# Mutating a minibinder against a DUF3846 domain-containing protein

The target is a DUF3846 domain-containing protein from Mucilaginibacter sp. JRF.

Target sequence: MHLPKVITGILIDSTKKEINVIQVENTLRAICPLLDCKKIIELKLDGNTLCLDEQGLLDQSLDKKHFRFFEIQFKGNGLVLGKIKNGEFTNVSKSVAWVSERVTFL

Starting binder: QRLRAAAADAELRRYLRRNPREVYEALQLFLEALLSGDAGAFERVFENLRREHPEVYRAVVRRLKREFGEDIDVEEFVKSPEFRRRARRVVERQ

All structures and changes in binding here are computed, and none is measured.

## Step 1: P20N

P20N ranks worse than the starting design, our initial reference. The binder's Pro20, early in helix 2, rests against target Glu54, but with Asn the model cannot place the binder reliably. Proline's rigid ring may help set the start of this helix.

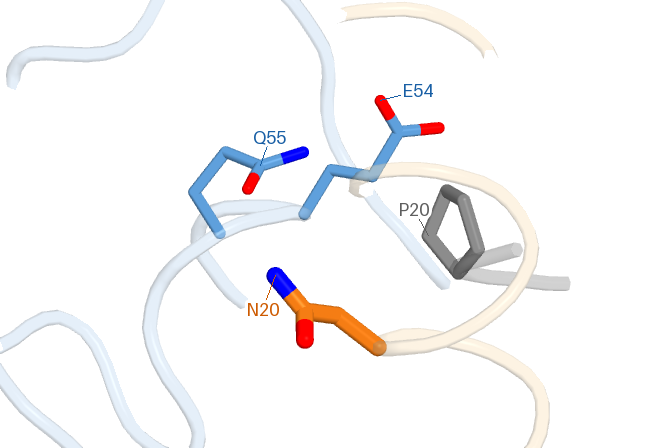
P20N overlaid on the reference pose near target Glu54 and Gln55, with the old side chain gray, the new one orange and target residues blue. Dashes in these pictures mark polar contacts in a single prediction; the description keeps to bonds found in a majority of the models.

## Step 2: R13N, L34F, E67T, R93H

Together these leave predicted affinity about the same. On the binder, Asn13 gives up arginine's contacts with target Leu58 and Gln60, and Phe34 lies against target Glu71 instead of Phe70. Thr67 stays clear of the target, while His93 grazes its Trp98 and Arg102. Binder Arg21 also loses its salt bridge to target Glu42. These shifts may be minor or may cancel.

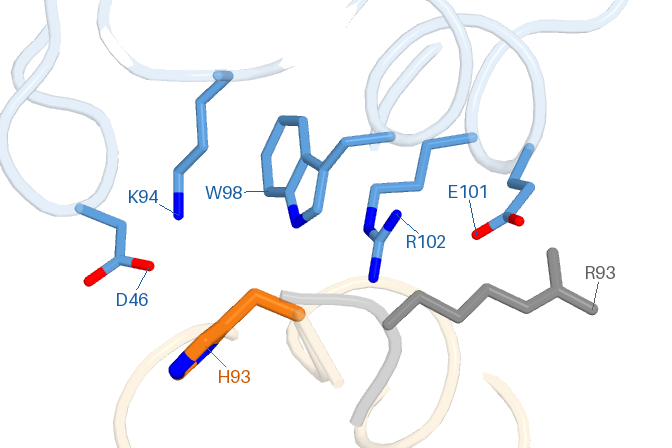
R93H near target Trp98, Glu101 and Arg102.

## Step 3: L16F

The ranking hardly moves with L16F. In binder helix 1, Leu16 touches target Leu57 and Leu58, whereas Phe keeps only Leu58. Elsewhere, binder Arg21 pairs with target Glu54 and binder Arg63 reaches target Glu71, without a net benefit.

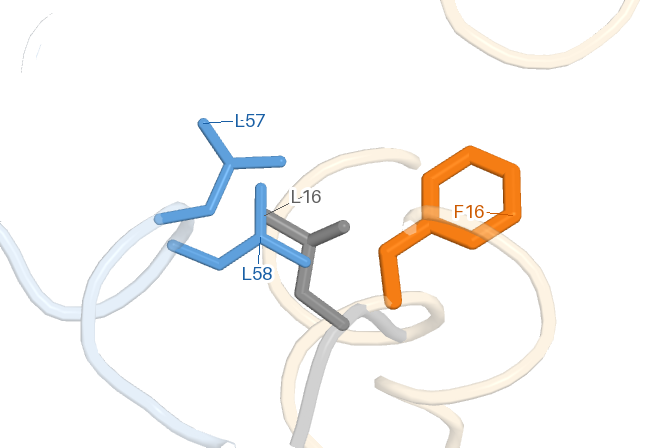
L16F beside target Leu57 and Leu58.

## Step 4: Q28E

By the model, Q28E is less likely to bind. The binder's Gln28, in helix 2, lies against target Leu43 and Lys44 and hydrogen-bonds to the Lys44 backbone. Glu is nearly the same shape, yet yields no dependable complex. The likely problem is that it replaces an amide that can donate hydrogen bonds with a charge that is costly to bury.

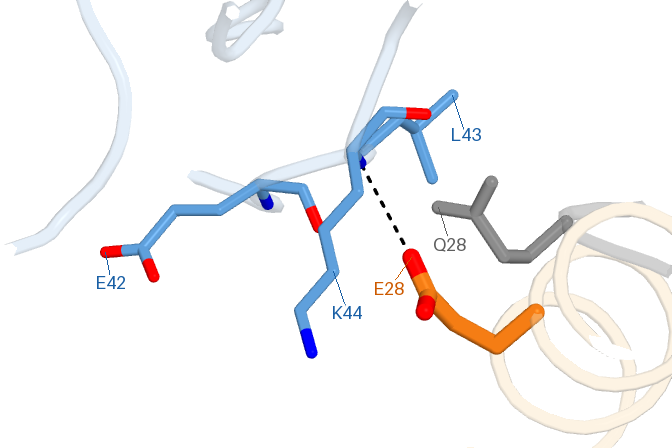
Q28E beside target Glu42, Leu43 and Lys44.

## Step 5: V91H

Predicted affinity holds steady with V91H. Val91, in binder helix 6, only brushes target Arg102, and His makes no lasting contact, so little seems to be at stake in this pose.

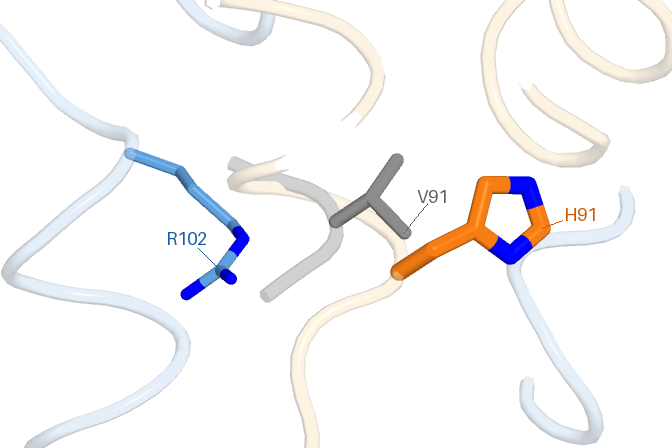
V91H near target Arg102.

## Step 6: R21Y, L31Y, L34F, R63N

This set is predicted to impair binding, and the pose becomes uncertain. In the reference, binder Arg21 meets target Ile41 and Glu42, Leu31 sits against target Leu43 and Phe70, and Leu34 also touches Phe70. Binder Arg63 has no stable partner. Three new aromatic rings could crowd helix 2, but no single mutation can be blamed, and L34F was tolerated in step 2's combination.

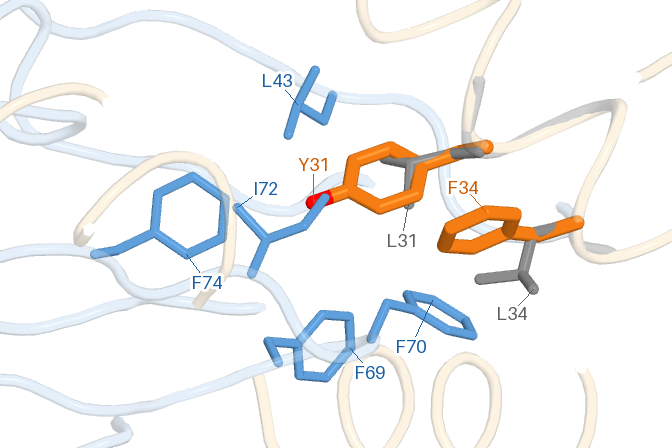
L31Y and L34F overlaid on the reference pose near target Leu43, Phe70 and Ile72.

## Step 7: R13A

R13A ranks level with the reference. Trimming the binder's Arg13 removes its contacts with target Leu58 and Gln60, which suggests that they contribute little.

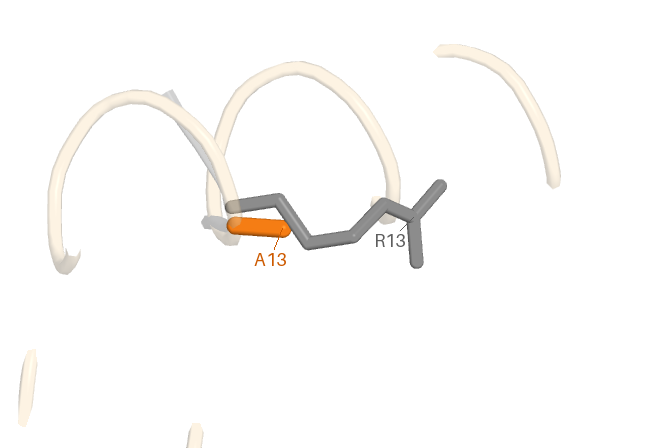
R13A, with the old binder overlaid on the new pose and no target residue near enough to draw.

## Step 8: Y24E

Predicted affinity falls with Y24E. The binder's Tyr24, in helix 2, covers target Ile41, Leu43 and Leu57, and with Glu no convincing pose emerges. A carboxylate is probably a poor match for this hydrophobic patch, which cannot make up for the water it would lose.

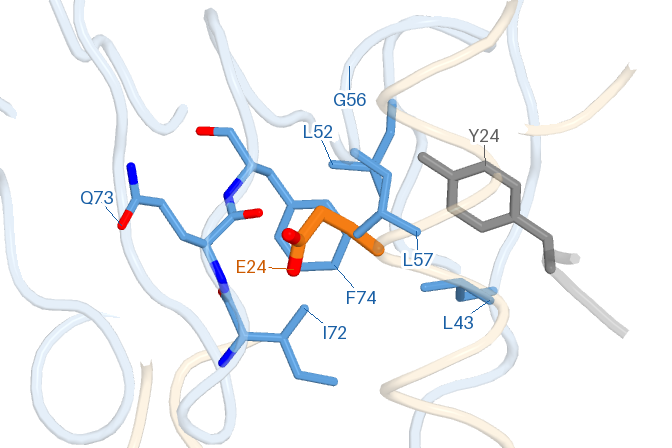
Y24E overlaid on the reference pose near target Leu43, Leu57 and Phe74.

## Step 9: R13L, Y24F, L31E, R66E

The combination ranks worse, with no trustworthy placement of the binder. Its Arg13 has already looked dispensable, Arg66 has no regular target contact, and Y24F removes only a hydroxyl. That makes L31E the natural suspect, since it puts a charge where leucine meets target Leu43 and Phe70, though it is not tested alone.

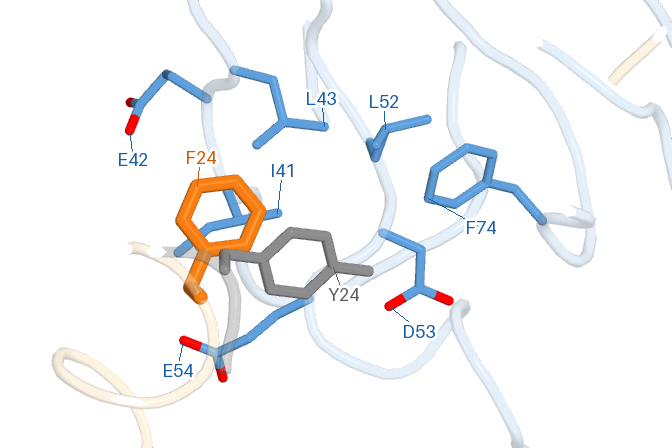
Y24F overlaid on the reference pose near target Ile41, Leu43 and Glu54.

## Step 10: R13K

R13K makes no real difference to predicted binding. The binder's Lys13 keeps the positive charge but not the contacts with target Leu58 and Gln60. As with Ala, losing them appears harmless.

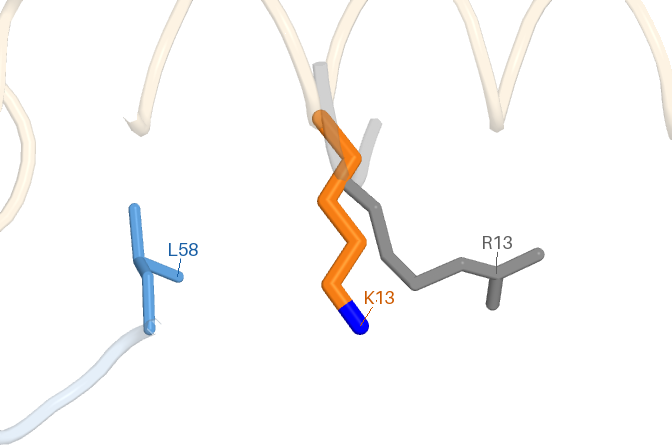
R13K near target Leu58, with the old binder overlaid on the new pose.

## Step 11: E67R

Predicted affinity rises sharply with E67R, and this variant becomes the reference. Neither Glu nor Arg at this position in binder helix 4 holds a target contact, but the pose shifts. Binder Tyr24 gains target Glu54, and binder Gln94 gains target Phe70. Lost are the binder-to-target contacts of Arg13 with Gln60, Leu16 with Leu58, and Arg21 with Glu42. The charge reversal may favor the new orientation, although the contacts do not explain so large a gain.

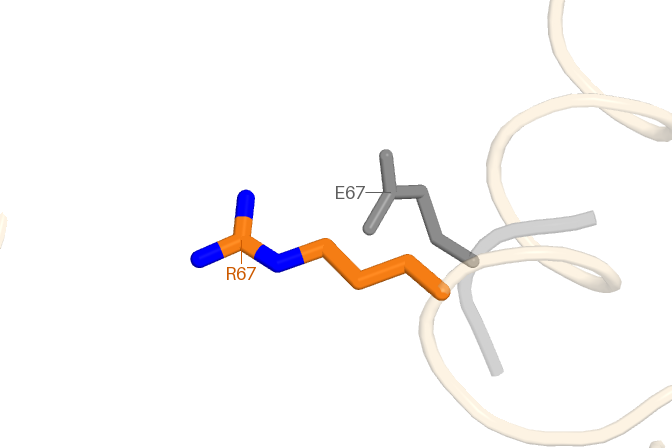
E67R, with the old binder overlaid on the new pose and no target residue close enough to show.

## Step 12: V23L, Y24I, L31K, R93Q

This variant is far less likely to bind, by the model, which finds no reliable pose. In the new reference, binder Val23 touches target Leu58, while Tyr24 covers its hydrophobic patch and hydrogen-bonds to the backbone of target Glu54 and Leu57. Binder Leu31 meets target Leu45 and Phe70, and Arg93 forms a salt bridge with target Glu71. Any of these could matter, but a charge at position 31 again accompanies a drop.

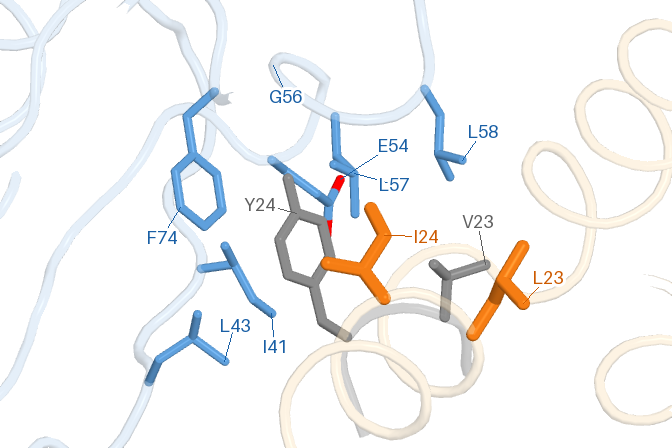
Y24I and V23L overlaid on the reference pose near target Ile41, Leu43, Leu57 and Leu58.

## Step 13: R17K, R67K, S80T, P81E

Predicted affinity is lower for this set. The binder's Arg17 skims target Leu58, and Lys17 skims both Leu58 and Gln55. Binder positions 67, 80 and 81 have no settled target contact before or after, while Val90 gains target Glu71. These contacts do not account for the decline.

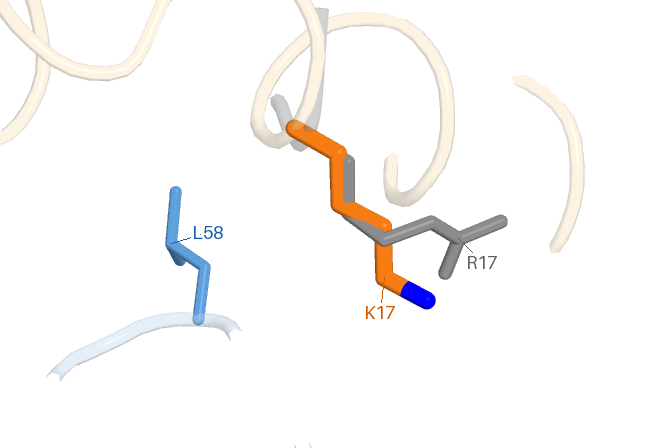
R17K near target Leu58.

## Step 14: Y24A, E32D, L35E, R63A

These mutations are predicted to improve binding, and all four join E67R in the reference. Binder Ala24 keeps only target Ile41 from tyrosine's broad footprint. Where binder Leu35 touched target Leu45, Asp46 and Phe70, Glu35 lies against Asp46 and hydrogen-bonds to its backbone. Binder positions 32 and 63 remain out of contact.

The pose shifts again. The binder's Val23 and Leu27 reach target Leu57, and the backbone of its Arg17 hydrogen-bonds to target Gln55. Binder Leu27 leaves target Phe74, and Gln94 leaves Phe70. Removing the ring may let helix 2 settle against Leu57, but the credit belongs to the set. The tyrosine is not essential here, so charge seems the better explanation for step 8.

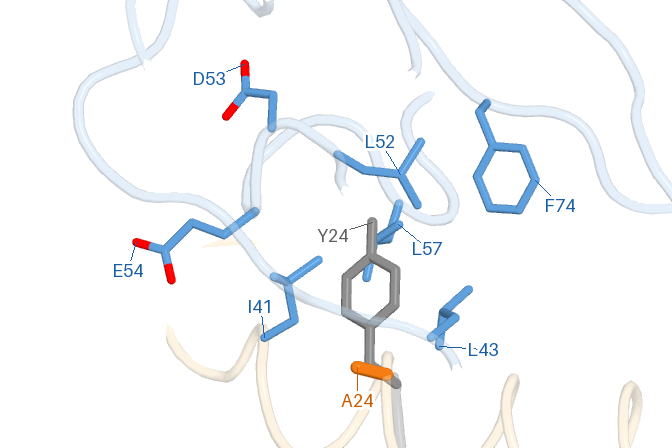
Y24A near target Ile41, Leu43, Glu54 and Leu57.

## Step 15: V91F

V91F ranks far worse. The binder's Val91 now sits against target Phe70, and Phe extends that contact to Leu45. However, binder Arg17 and Arg66 lose their hydrogen bonds to target Gln55 and Gln60, and binder Arg67 parts from target Arg68. A new salt bridge from binder Arg21 to target Glu54 does not compensate. The ring may wedge the partners out of alignment, a risk that His in step 5 did not face in the earlier pose.

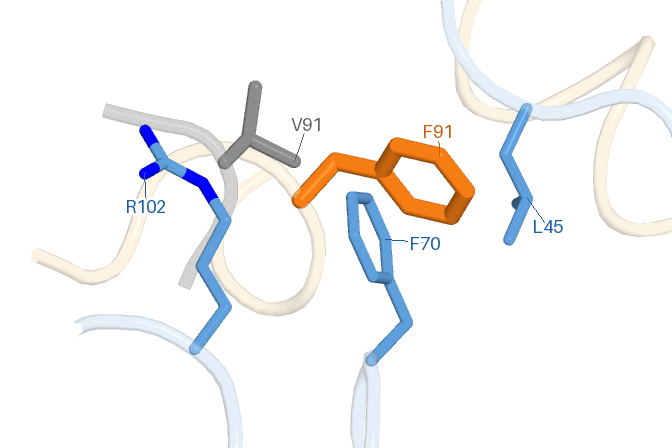
V91F beside target Leu45, Phe70 and Arg102.

## Step 16: V23F

Predicted affinity drops steeply with V23F. Both side chains touch target Leu57 and Leu58, and the variant adds binder-to-target contacts from Leu16 to Leu58 and from Arg21 to Glu54 and the Ile40 backbone. Yet binder Leu34 leaves target Phe70, and binder Arg66 loses its hydrogen bond to Gln60. Extra bulk early in helix 2 plausibly tilts its far end away.

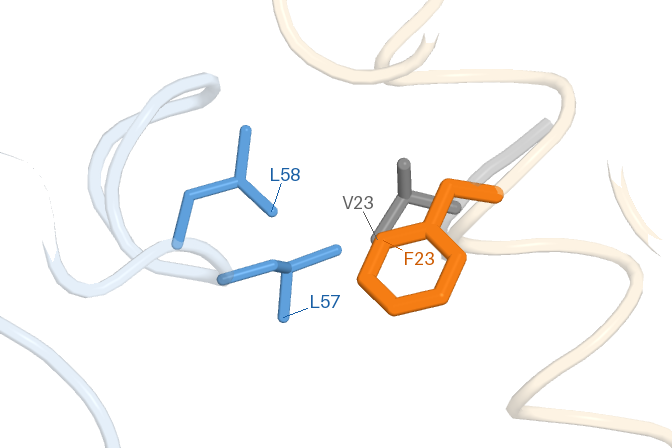
V23F beside target Leu57 and Leu58.

## Step 17: E35R

With E35R, predicted affinity is much lower. The binder's Arg35 forms a salt bridge with target Asp46, but gives up glutamate's hydrogen bond to that residue's backbone. Binder Arg21 gains a bond to the target's Ile40 backbone, while the binder-to-target contacts of Arg17 with Gln55, Leu34 with Phe70, and Arg66 with Gln60 disappear. The long side chain appears to reach its opposite charge at the expense of the wider fit.

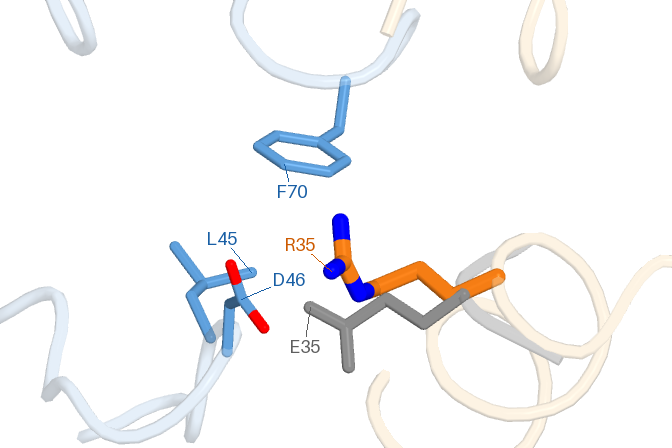
E35R beside target Leu45, Asp46 and Phe70.

## The final design

The best design is the step 14 reference, carrying Y24A, E32D, L35E, R63A and E67R. It ranks far better than the start, and its interface is predicted with confidence.

Final binder: QRLRAAAADAELRRYLRRNPREVAEALQLFLDALESGDAGAFERVFENLRREHPEVYRAVVRALKRRFGEDIDVEEFVKSPEFRRRARRVVERQ

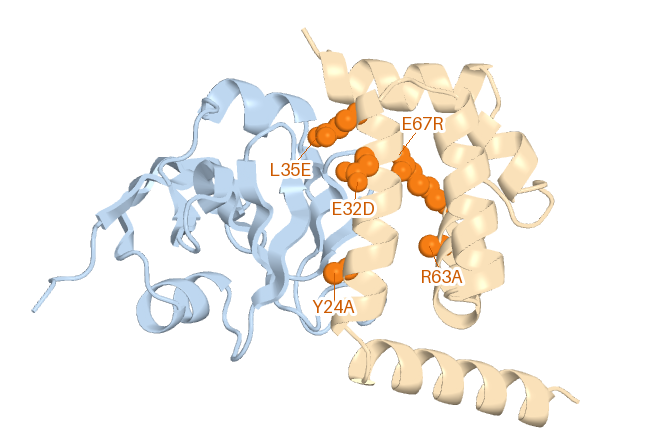
The final complex, with the target pale blue, the binder pale orange and side chains that differ from the start as orange spheres.

## What this target wants

The predictions favor a helix laid along the target's hydrophobic surface. On the binder, that means Val23 against target Leu57 and Leu58, Ala24 against Ile41, and leucines at 27, 31 and 34 spanning Leu57, Ile72, Leu43, Leu45 and Phe70. Binder Pro20 is worth keeping, as is a neutral Gln28 for the target's Lys44 backbone. Glu suits position 35, by the Asp46 backbone, better than Arg does.

Beyond helix 2, the model favors binder Arg67, which ends up paired with target Glu71 despite lying near Arg68. Binder Arg66 hydrogen-bonds to target Gln60, a compact Val91 meets Phe70, and Val90 and Arg93 hold the target's Glu101 and Arg102 region through hydrogen bonds involving the backbone. Binder position 13 looks permissive in the starting pose.

The predictions argue against acidic residues at binder positions 24 and 28, against Phe at 23 or 91 and, less conclusively, against either charge at 31. An added contact or salt bridge can come with lower predicted affinity when the rest of the interface loses its fit.